# Shaping a minibinder for very short patch repair endonuclease

The target is very short patch repair endonuclease, a bacterial enzyme that nicks DNA at T:G mismatches. Its binding site spans helices and loops and mixes aromatic with charged side chains.

Target sequence: MTDNLTPSQRSSTMSRIRSRDTRVEMMVRRALHFRGHRYRVNAGWLPGKPDIVFTKLRLVVFIDGDFWHGWRFESWSDKLAPYWREKIAGNLARDQRQKAALRLDGWGVLRIWEHEVEDDLAHCVARIERRLARLKLVVELRAQRFHTRRCGVNK

Starting binder, 73 residues: MEERLRRLFGAVMERMQKLPPRLFFRFGSRLFRRLRRFWRKESGGERLSREEREEYEAIVREMLPEVAEALAR

Computed backbone of the complex, before any changes:
Amino acid sequence: MTDNLTPSQRSSTMSRIRSRDTRVEMMVRRALHFRGHRYRVNAGWLPGKPDIVFTKLRLVVFIDGDFWHGWRFESWSDKLAPYWREKIAGNLARDQRQKAALRLDGWGVLRIWEHEVEDDLAHCVARIERRLARLKLVVELRAQRFHTRRCGVNK
Amino acid sequence: MEERLRRLFGAVMERMQKLPPRLFFRFGSRLFRRLRRFWRKESGGERLSREEREEYEAIVREMLPEVAEALAR
């Protein structure tokens, strides 16, 4: 009849239009969880509502849809009527403003295209882990430098 | 990109833009997911094979009636 989709499947389809819980987002979240990472999701309190947030190390991760976020926009934007061209261009500009605002507030920002996740999930997870490791190292070096000053060795 | 493929892409985009925004985004996302491998190949400096051009065309021709049906509702 009308039920080729379960209620959950139908809701997931609508959520893909209205929310950030896409299939590729879940792939990244599951991989991070399996590897022992703790994070928050869909942080409405931050510019752009980042998909994944590492609060302690202050890293946000966006998983961007290719169409809506304008992957290679200059190569296909001429096929859009001015109204839609400005709408998608506005998304690109808003992405940059949100990145700048997050950085001014002390956040590291990593944006990953959904096609990159589909092509090589392990690589995307490695990019996130390398960024986390760099942030953790900075914290450890600052603590080490502070300890060295207290011990009379500074330089 | 071959002019024929550019015209076919333009044709489906023109029609999709007439859909309600929710459906435009749904069809647009699907179109991009299905065509991105060809665009990645071209951005890497490679030319599409004849088989790949035929696949590109088949994807667009498959989606055009789906968009037309959605517009009719």

All complexes here are computer models, and every binding outcome is a prediction drawn from them. Each design is built from, and compared with, the best so far, called the working design. Changed residues always belong to the binder, and the partners they touch to the target.

## The face around target Phe67 and Trp84

Binder Phe24 packs against Phe67 and Trp84, and Phe32 against Asp66, Phe67 and Trp76, while Arg6 grazes Lys79 and Ser29 grazes Phe67. How would you characterise the outcome of R6L, F24M, S29F and F32Y?

Predicted binding is greatly impaired, and no reliable complex emerges. Altering two aromatic contacts may be responsible, but the four changes cannot be separated.

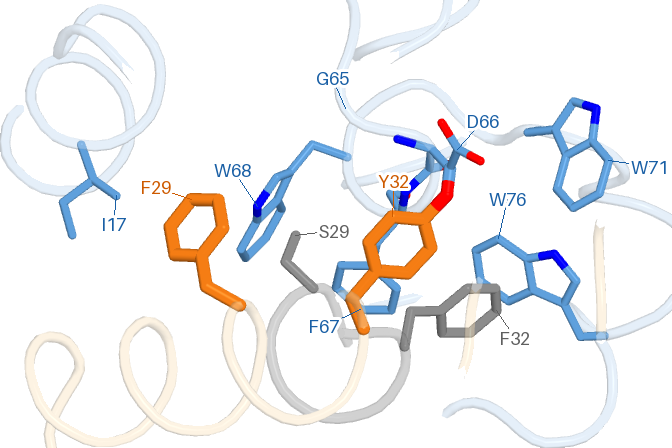
F32Y and S29F near target Asp66, Phe67 and Trp76, with old side chains gray, new ones orange and target residues blue. Throughout, dashed lines are the polar contacts of just the one model drawn; a bond that most other predictions lack is treated as absent in the text.

On the binder's first helix, Phe9 and Met13 touch Trp76 and Lys79, Met13 also meets Leu80, and Arg6 brushes Lys79. Loop residue Pro21 rests on Trp84. Is binding worse or better with R6E, F9A, M13V and P21S?

Far worse, by prediction, with no dependable placement. Smaller side chains probably give up nonpolar packing.

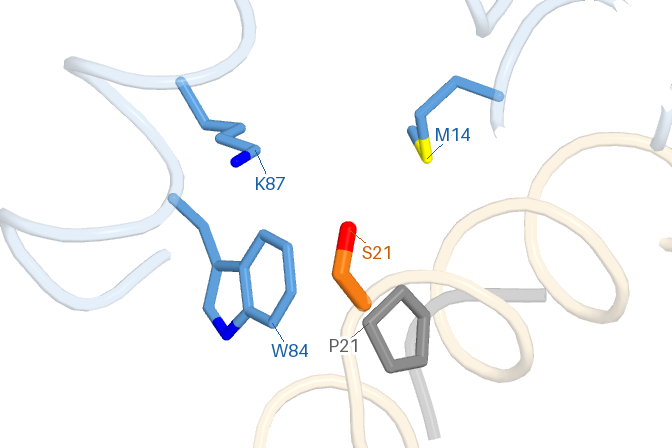
P21S near target Met14, Trp84 and Lys87.

Binder Gln17 hydrogen-bonds to the backbone of Lys79 and Ala81 and packs against Leu80 and Trp84. Arg6 lightly touches Lys79, Gly28 Phe67, and Trp39 both Trp71 and Arg72. Would R6D, Q17M, G28F and W39S be a step backward?

Yes, a long one: the model cannot settle on a complex. Methionine cannot replace glutamine's side-chain hydrogen bonds, and phenylalanine may crowd position 28.

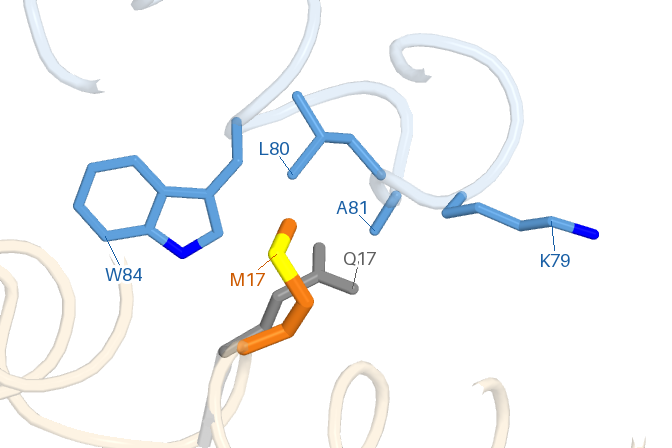
Q17M, overlaid on the earlier design's pose, with target Lys79, Leu80, Ala81 and Trp84.

## The second helix and its partners

Binder Arg36 lies against Trp71 and His115 and forms a salt bridge with Glu118, while Ser43 just reaches Arg72. What follows from R36V and S43D?

Predicted binding improves. Val36 keeps the packing without the salt bridge, and Asp43 packs against Arg72 and pairs with its positive charge. That new pair plausibly explains the gain, though it is not tested alone. This becomes the working design.

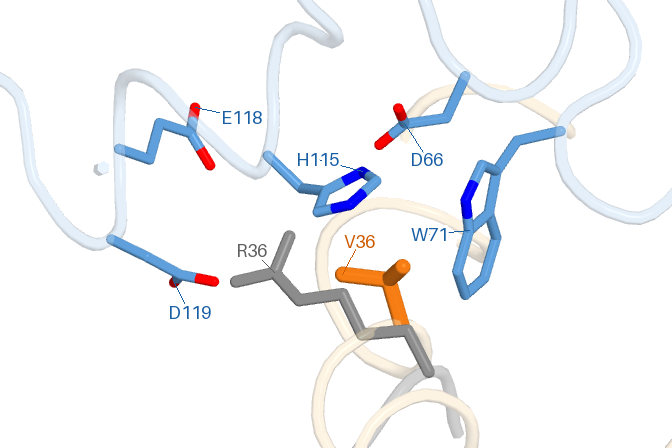
R36V beside target Trp71, His115 and Glu118.

Binder Phe24 contacts Phe67 and Trp84, while Arg40 contacts Trp71 and His115 and forms a salt bridge with Asp119. Do F24M and R40Q weaken or strengthen binding?

They are predicted to weaken it severely, leaving no credible pose. Losing the aromatic ring, the positive charge or both could account for this.

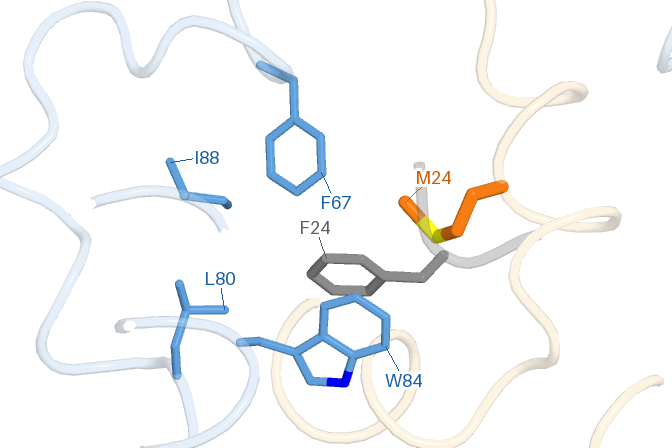
F24M, overlaid on the earlier pose, among target Phe67, Leu80 and Trp84.

Binder Arg33 pairs with Glu114 and touches Glu118, and Phe24 still sits on Phe67 and Trp84. Would F24Q and R33Y set the binder back?

Yes, predicted binding worsens greatly, with no trustworthy complex. Polar glutamine likely suits the aromatic patch poorly, and tyrosine offers the glutamates no positive charge.

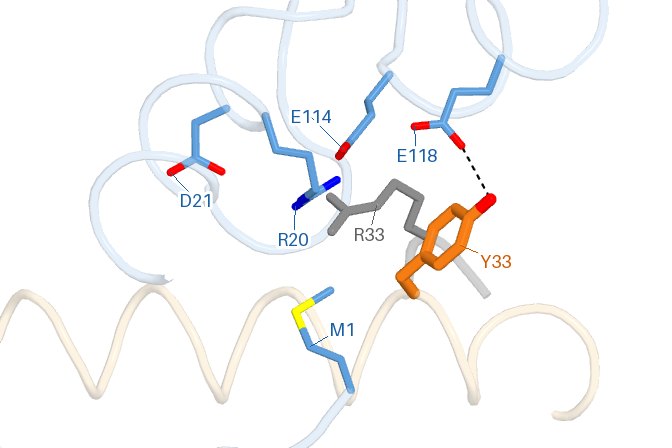
R33Y near target Arg20, Asp21, Glu114 and Glu118.

Binder Phe9 packs against Trp76 and Lys79, Phe32 against Asp66, Phe67 and Trp76, and Trp39 against Trp71. How would you describe the effect of F9D, F32M and W39E?

Modelled binding is impaired. Met32 keeps the same partners, but Asp9 and Glu39 make no lasting contact. The binder shifts, and its Gln17 stops packing on Ala81. Acidic groups seem poor substitutes for rings beside the target's tryptophans.

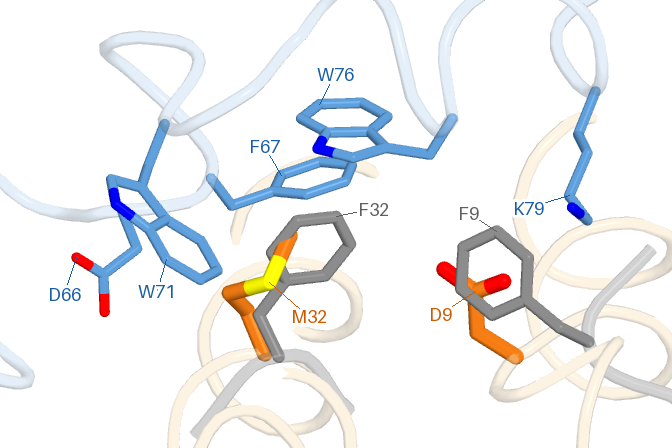
F32M and F9D with target Phe67, Trp76 and Lys79.

Binder Phe25 touches Phe67, Trp68, Trp84 and Ile88. Gly28 skims Phe67, and Glu55, on the third helix, has no steady partner. Is binding worse or better with F25P, G28A and E55Q?

Better, the model predicts. Pro25 retains Trp68 and Trp84, Ala28 packs against Phe67, and Gln55 stays uninvolved. The pose shifts, costing binder Met13 its contact with Trp76, and Gln17 its packing on Ala81 and backbone hydrogen bond to Trp84.

The contacts alone do not explain the gain. Perhaps alanine fills a small gap and steadies the helix, while proline is tolerated near a helix's start. All three changes carry forward.

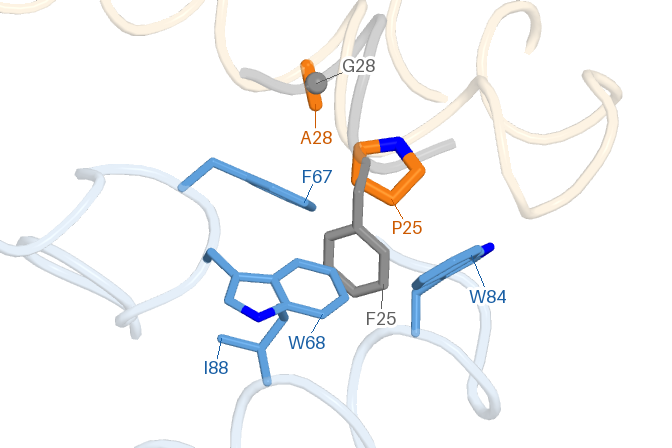
F25P and G28A beside target Phe67, Trp68 and Trp84.

Binder Ala28 rests on Phe67, while Arg40 meets Trp71 and His115 and pairs with Asp119. Would A28Y and R40G be a step backward?

Yes, a large predicted one, without a convincing pose. Tyrosine may be too bulky here, and glycine both removes the charge and tends to loosen helices.

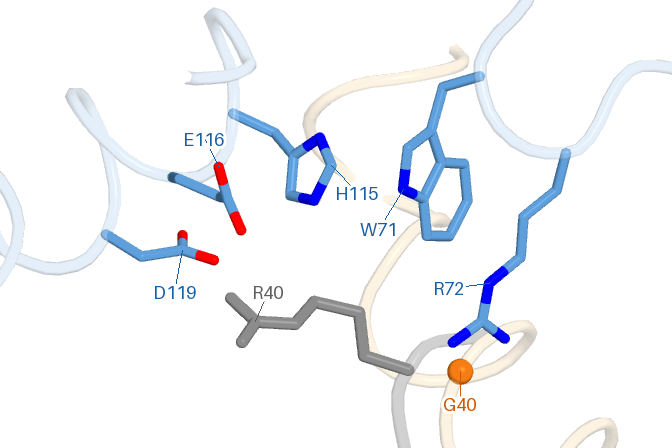
R40G near target Trp71, His115 and Asp119.

## The Trp71 loop and nearby charges

Binder Val36 touches Trp71 and His115, whereas Leu23 and Arg37 have no regular partners. What is the outcome of L23Q, V36R and R37P?

Predicted binding is about unchanged, so the working design stays. Arg36 keeps the packing and adds salt bridges to Asp66 and Glu118, while Gln23 and Pro37 remain out of contact. Binder Pro25 gains Phe67, Trp39 gains Arg72, and Arg33 pairs with Glu118. A mid-helix proline may offset these additions.

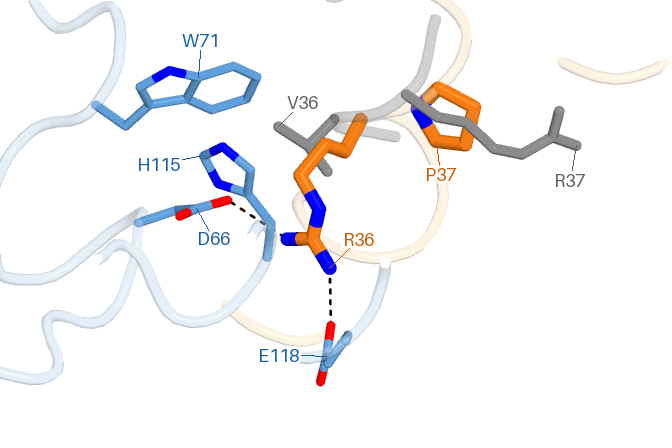
V36R and R37P with target Asp66, Trp71, His115 and Glu118.

Binder Pro25 contacts Trp68 and Trp84, and Phe32 contacts Asp66, Phe67 and Trp76. Val36 and Trp39 both meet Trp71, with Val36 also on His115. Do P25R, F32Y, V36I and W39Y help or hurt?

They hurt predicted binding greatly. Yet Tyr32 adds hydrogen bonds to Trp76 and the Trp71 backbone, Ile36 adds Asp66, and Tyr39 keeps Trp71. Arg25 loses Trp84, which may matter, but the contacts leave so large a drop unexplained.

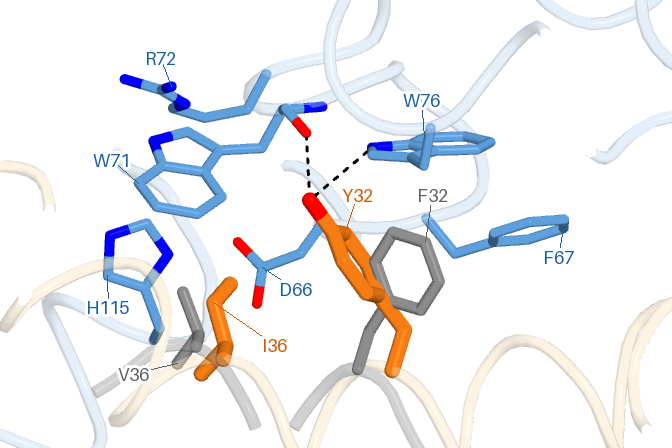
F32Y and V36I among target Asp66, Phe67, Trp71 and Trp76.

Binder Phe9 lies on Trp76 and Lys79, Phe32 lies on Asp66, Phe67 and Trp76, and Asp43 pairs with Arg72. Would F9M, F32W and D43Q cost the binder ground?

Yes, a great deal in the prediction. Met9 loses steady contact, and Gln43 exchanges the salt bridge for a hydrogen bond to Ser75. Trp32 keeps its partners, though its bulk may contribute to a shift in pose.

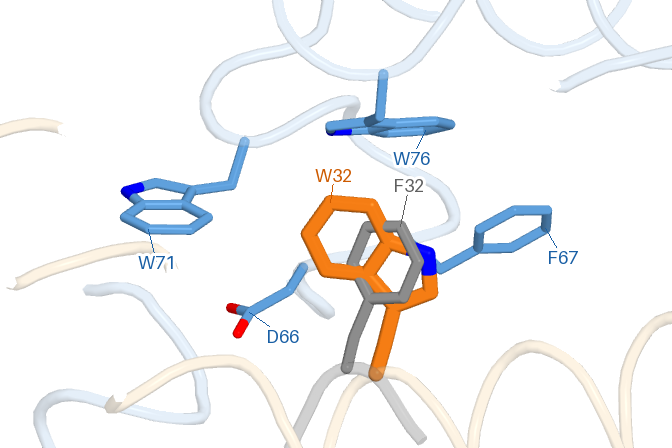
F32W beside target Asp66, Phe67 and Trp76.

Binder Ser29 grazes Phe67, and loop residue Ser49 has no steady partner. Val36 and Arg40 pack against Trp71 and His115, with Arg40 also pairing with Asp119. How would you characterise S29I, V36R, R40K and S49T?

As a predicted improvement. Ile29 packs against Phe67, Arg36 regains Glu118, Lys40 preserves arginine's contacts, and Thr49 stays clear. Binder Pro25 also picks up Phe67, and Trp39 picks up Arg72. Fuller nonpolar packing and the restored charge pair probably share the credit. This is the new working design.

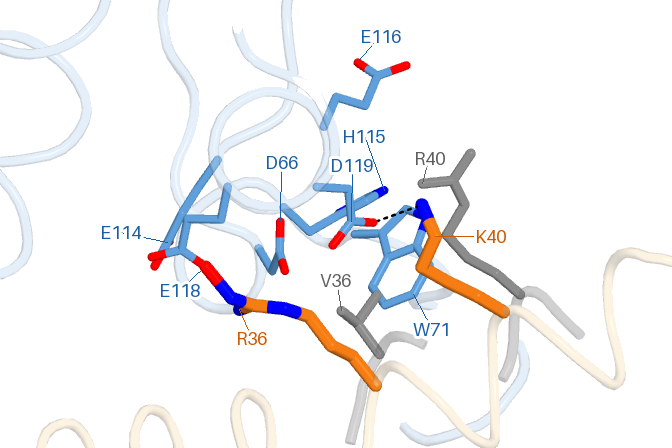
V36R and R40K near target Trp71, His115, Glu118 and Asp119.

## Across the aromatic and charged patches

Binder Phe24 now touches Phe67, Leu80 and Trp84, and Trp39 touches Trp71 and Arg72. Is binding worse or better with F24L and W39Y?

Much worse, by prediction. Tyr39 keeps both partners, but Leu24 loses Leu80. Although binder Phe32 gains Asp66, Phe9 leaves Lys79, and Gln17 loses its Lys79 hydrogen bond and Trp84 packing. The ring at 24 may help seat the neighbouring helix.

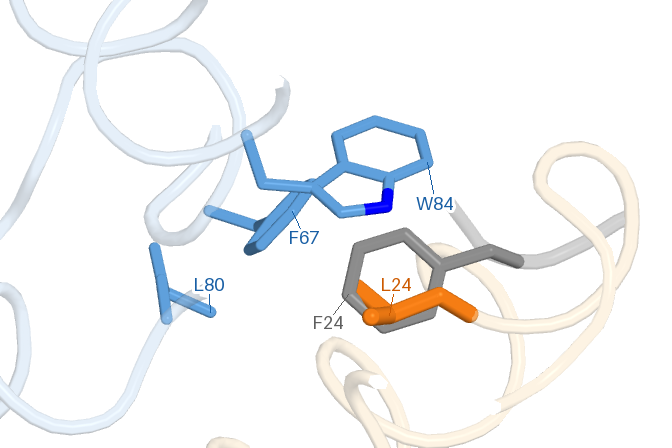
F24L among target Phe67, Leu80 and Trp84.

Binder Met13 touches Lys79, and Ile29 touches Phe67. Gln17 bonds to the Lys79 and Ala81 backbone and packs against Leu80 and Trp84. Would M13A, Q17I and I29K be a step backward?

Yes, predicted binding falls sharply, and no reliable pose remains. Isoleucine's side chain cannot hydrogen-bond, alanine has little reach, and lysine brings charge to a nonpolar contact; any could contribute.

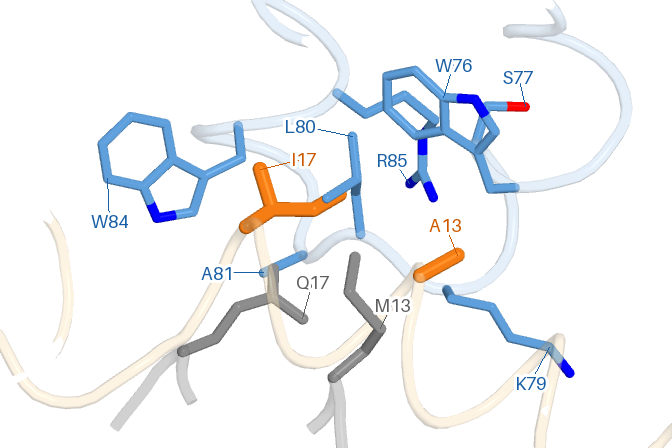
Q17I and M13A, overlaid on the earlier pose, with target Lys79, Leu80, Ala81 and Trp84.

Binder Gly10 brushes Lys79, and Phe32 contacts Phe67 and Trp76. Arg33 pairs with Asp21 and Glu114 despite lying against positive Arg20. Arg36 touches Trp71 and His115 and pairs with Glu118. What comes of G10L, F32M, R33Y and R36S?

Predicted binding is greatly impaired. Leu10 packs against Trp76 and Lys79, Met32 adds Asp66, Tyr33 touches Glu118, and Ser36 keeps its packing. However, both arginines' salt bridges vanish, and binder Phe9 and Met13 lose Lys79. The added packing apparently cannot compensate.

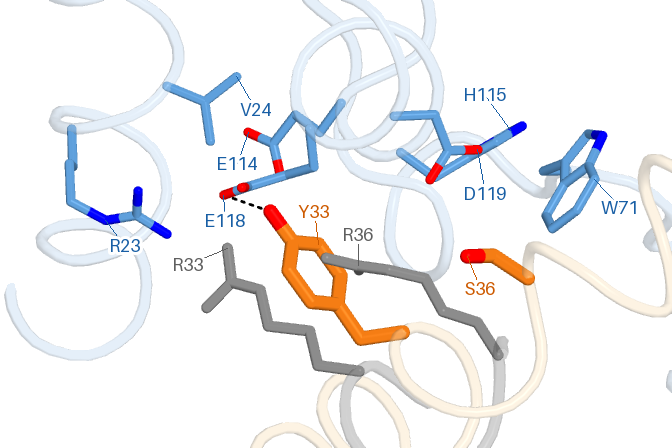
R36S and R33Y near target Trp71, Glu114, His115 and Glu118.

## What the target asks of a binder

The best design overall carries F25P, G28A, S29I, R40K, S43D, S49T and E55Q. It has a confidently modelled interface and is predicted to bind far better than the start.

Final sequence: MEERLRRLFGAVMERMQKLPPRLFPRFAIRLFRRLRRFWKKEDGGERLTREEREQYEAIVREMLPEVAEALAR

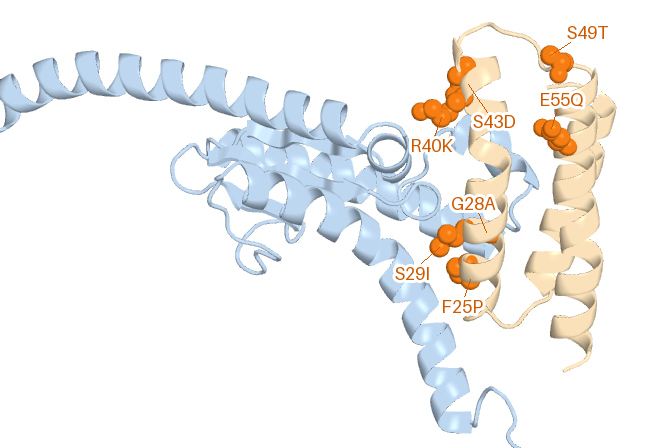
The whole final complex, with the target pale blue, the binder pale orange and side chains that differ from the start as orange spheres.

Because changes always come in groups, each position's role is an inference. The predictions favor binder Phe9, Phe24, Phe32 and Trp39 against the target's aromatic surface, with compact Pro25 and Ala28 and nonpolar Ile29 around target Phe67. They favor Gln17 for hydrogen bonds to the target backbone at Lys79 and Ala81, with Met13 and Pro21 packing nearby.

They also favor matched charges: binder Arg33 facing target Asp21 and Glu114, Lys40 or Arg40 facing Asp119, and Asp43 facing Arg72. Position 36 accepts valine, though the best design has arginine there, paired with target Glu118.

Designs fare worse in the models when they replace Gln17 or any of those four aromatic residues, put a large ring at 28, or remove the charge at 33, 40 or 43.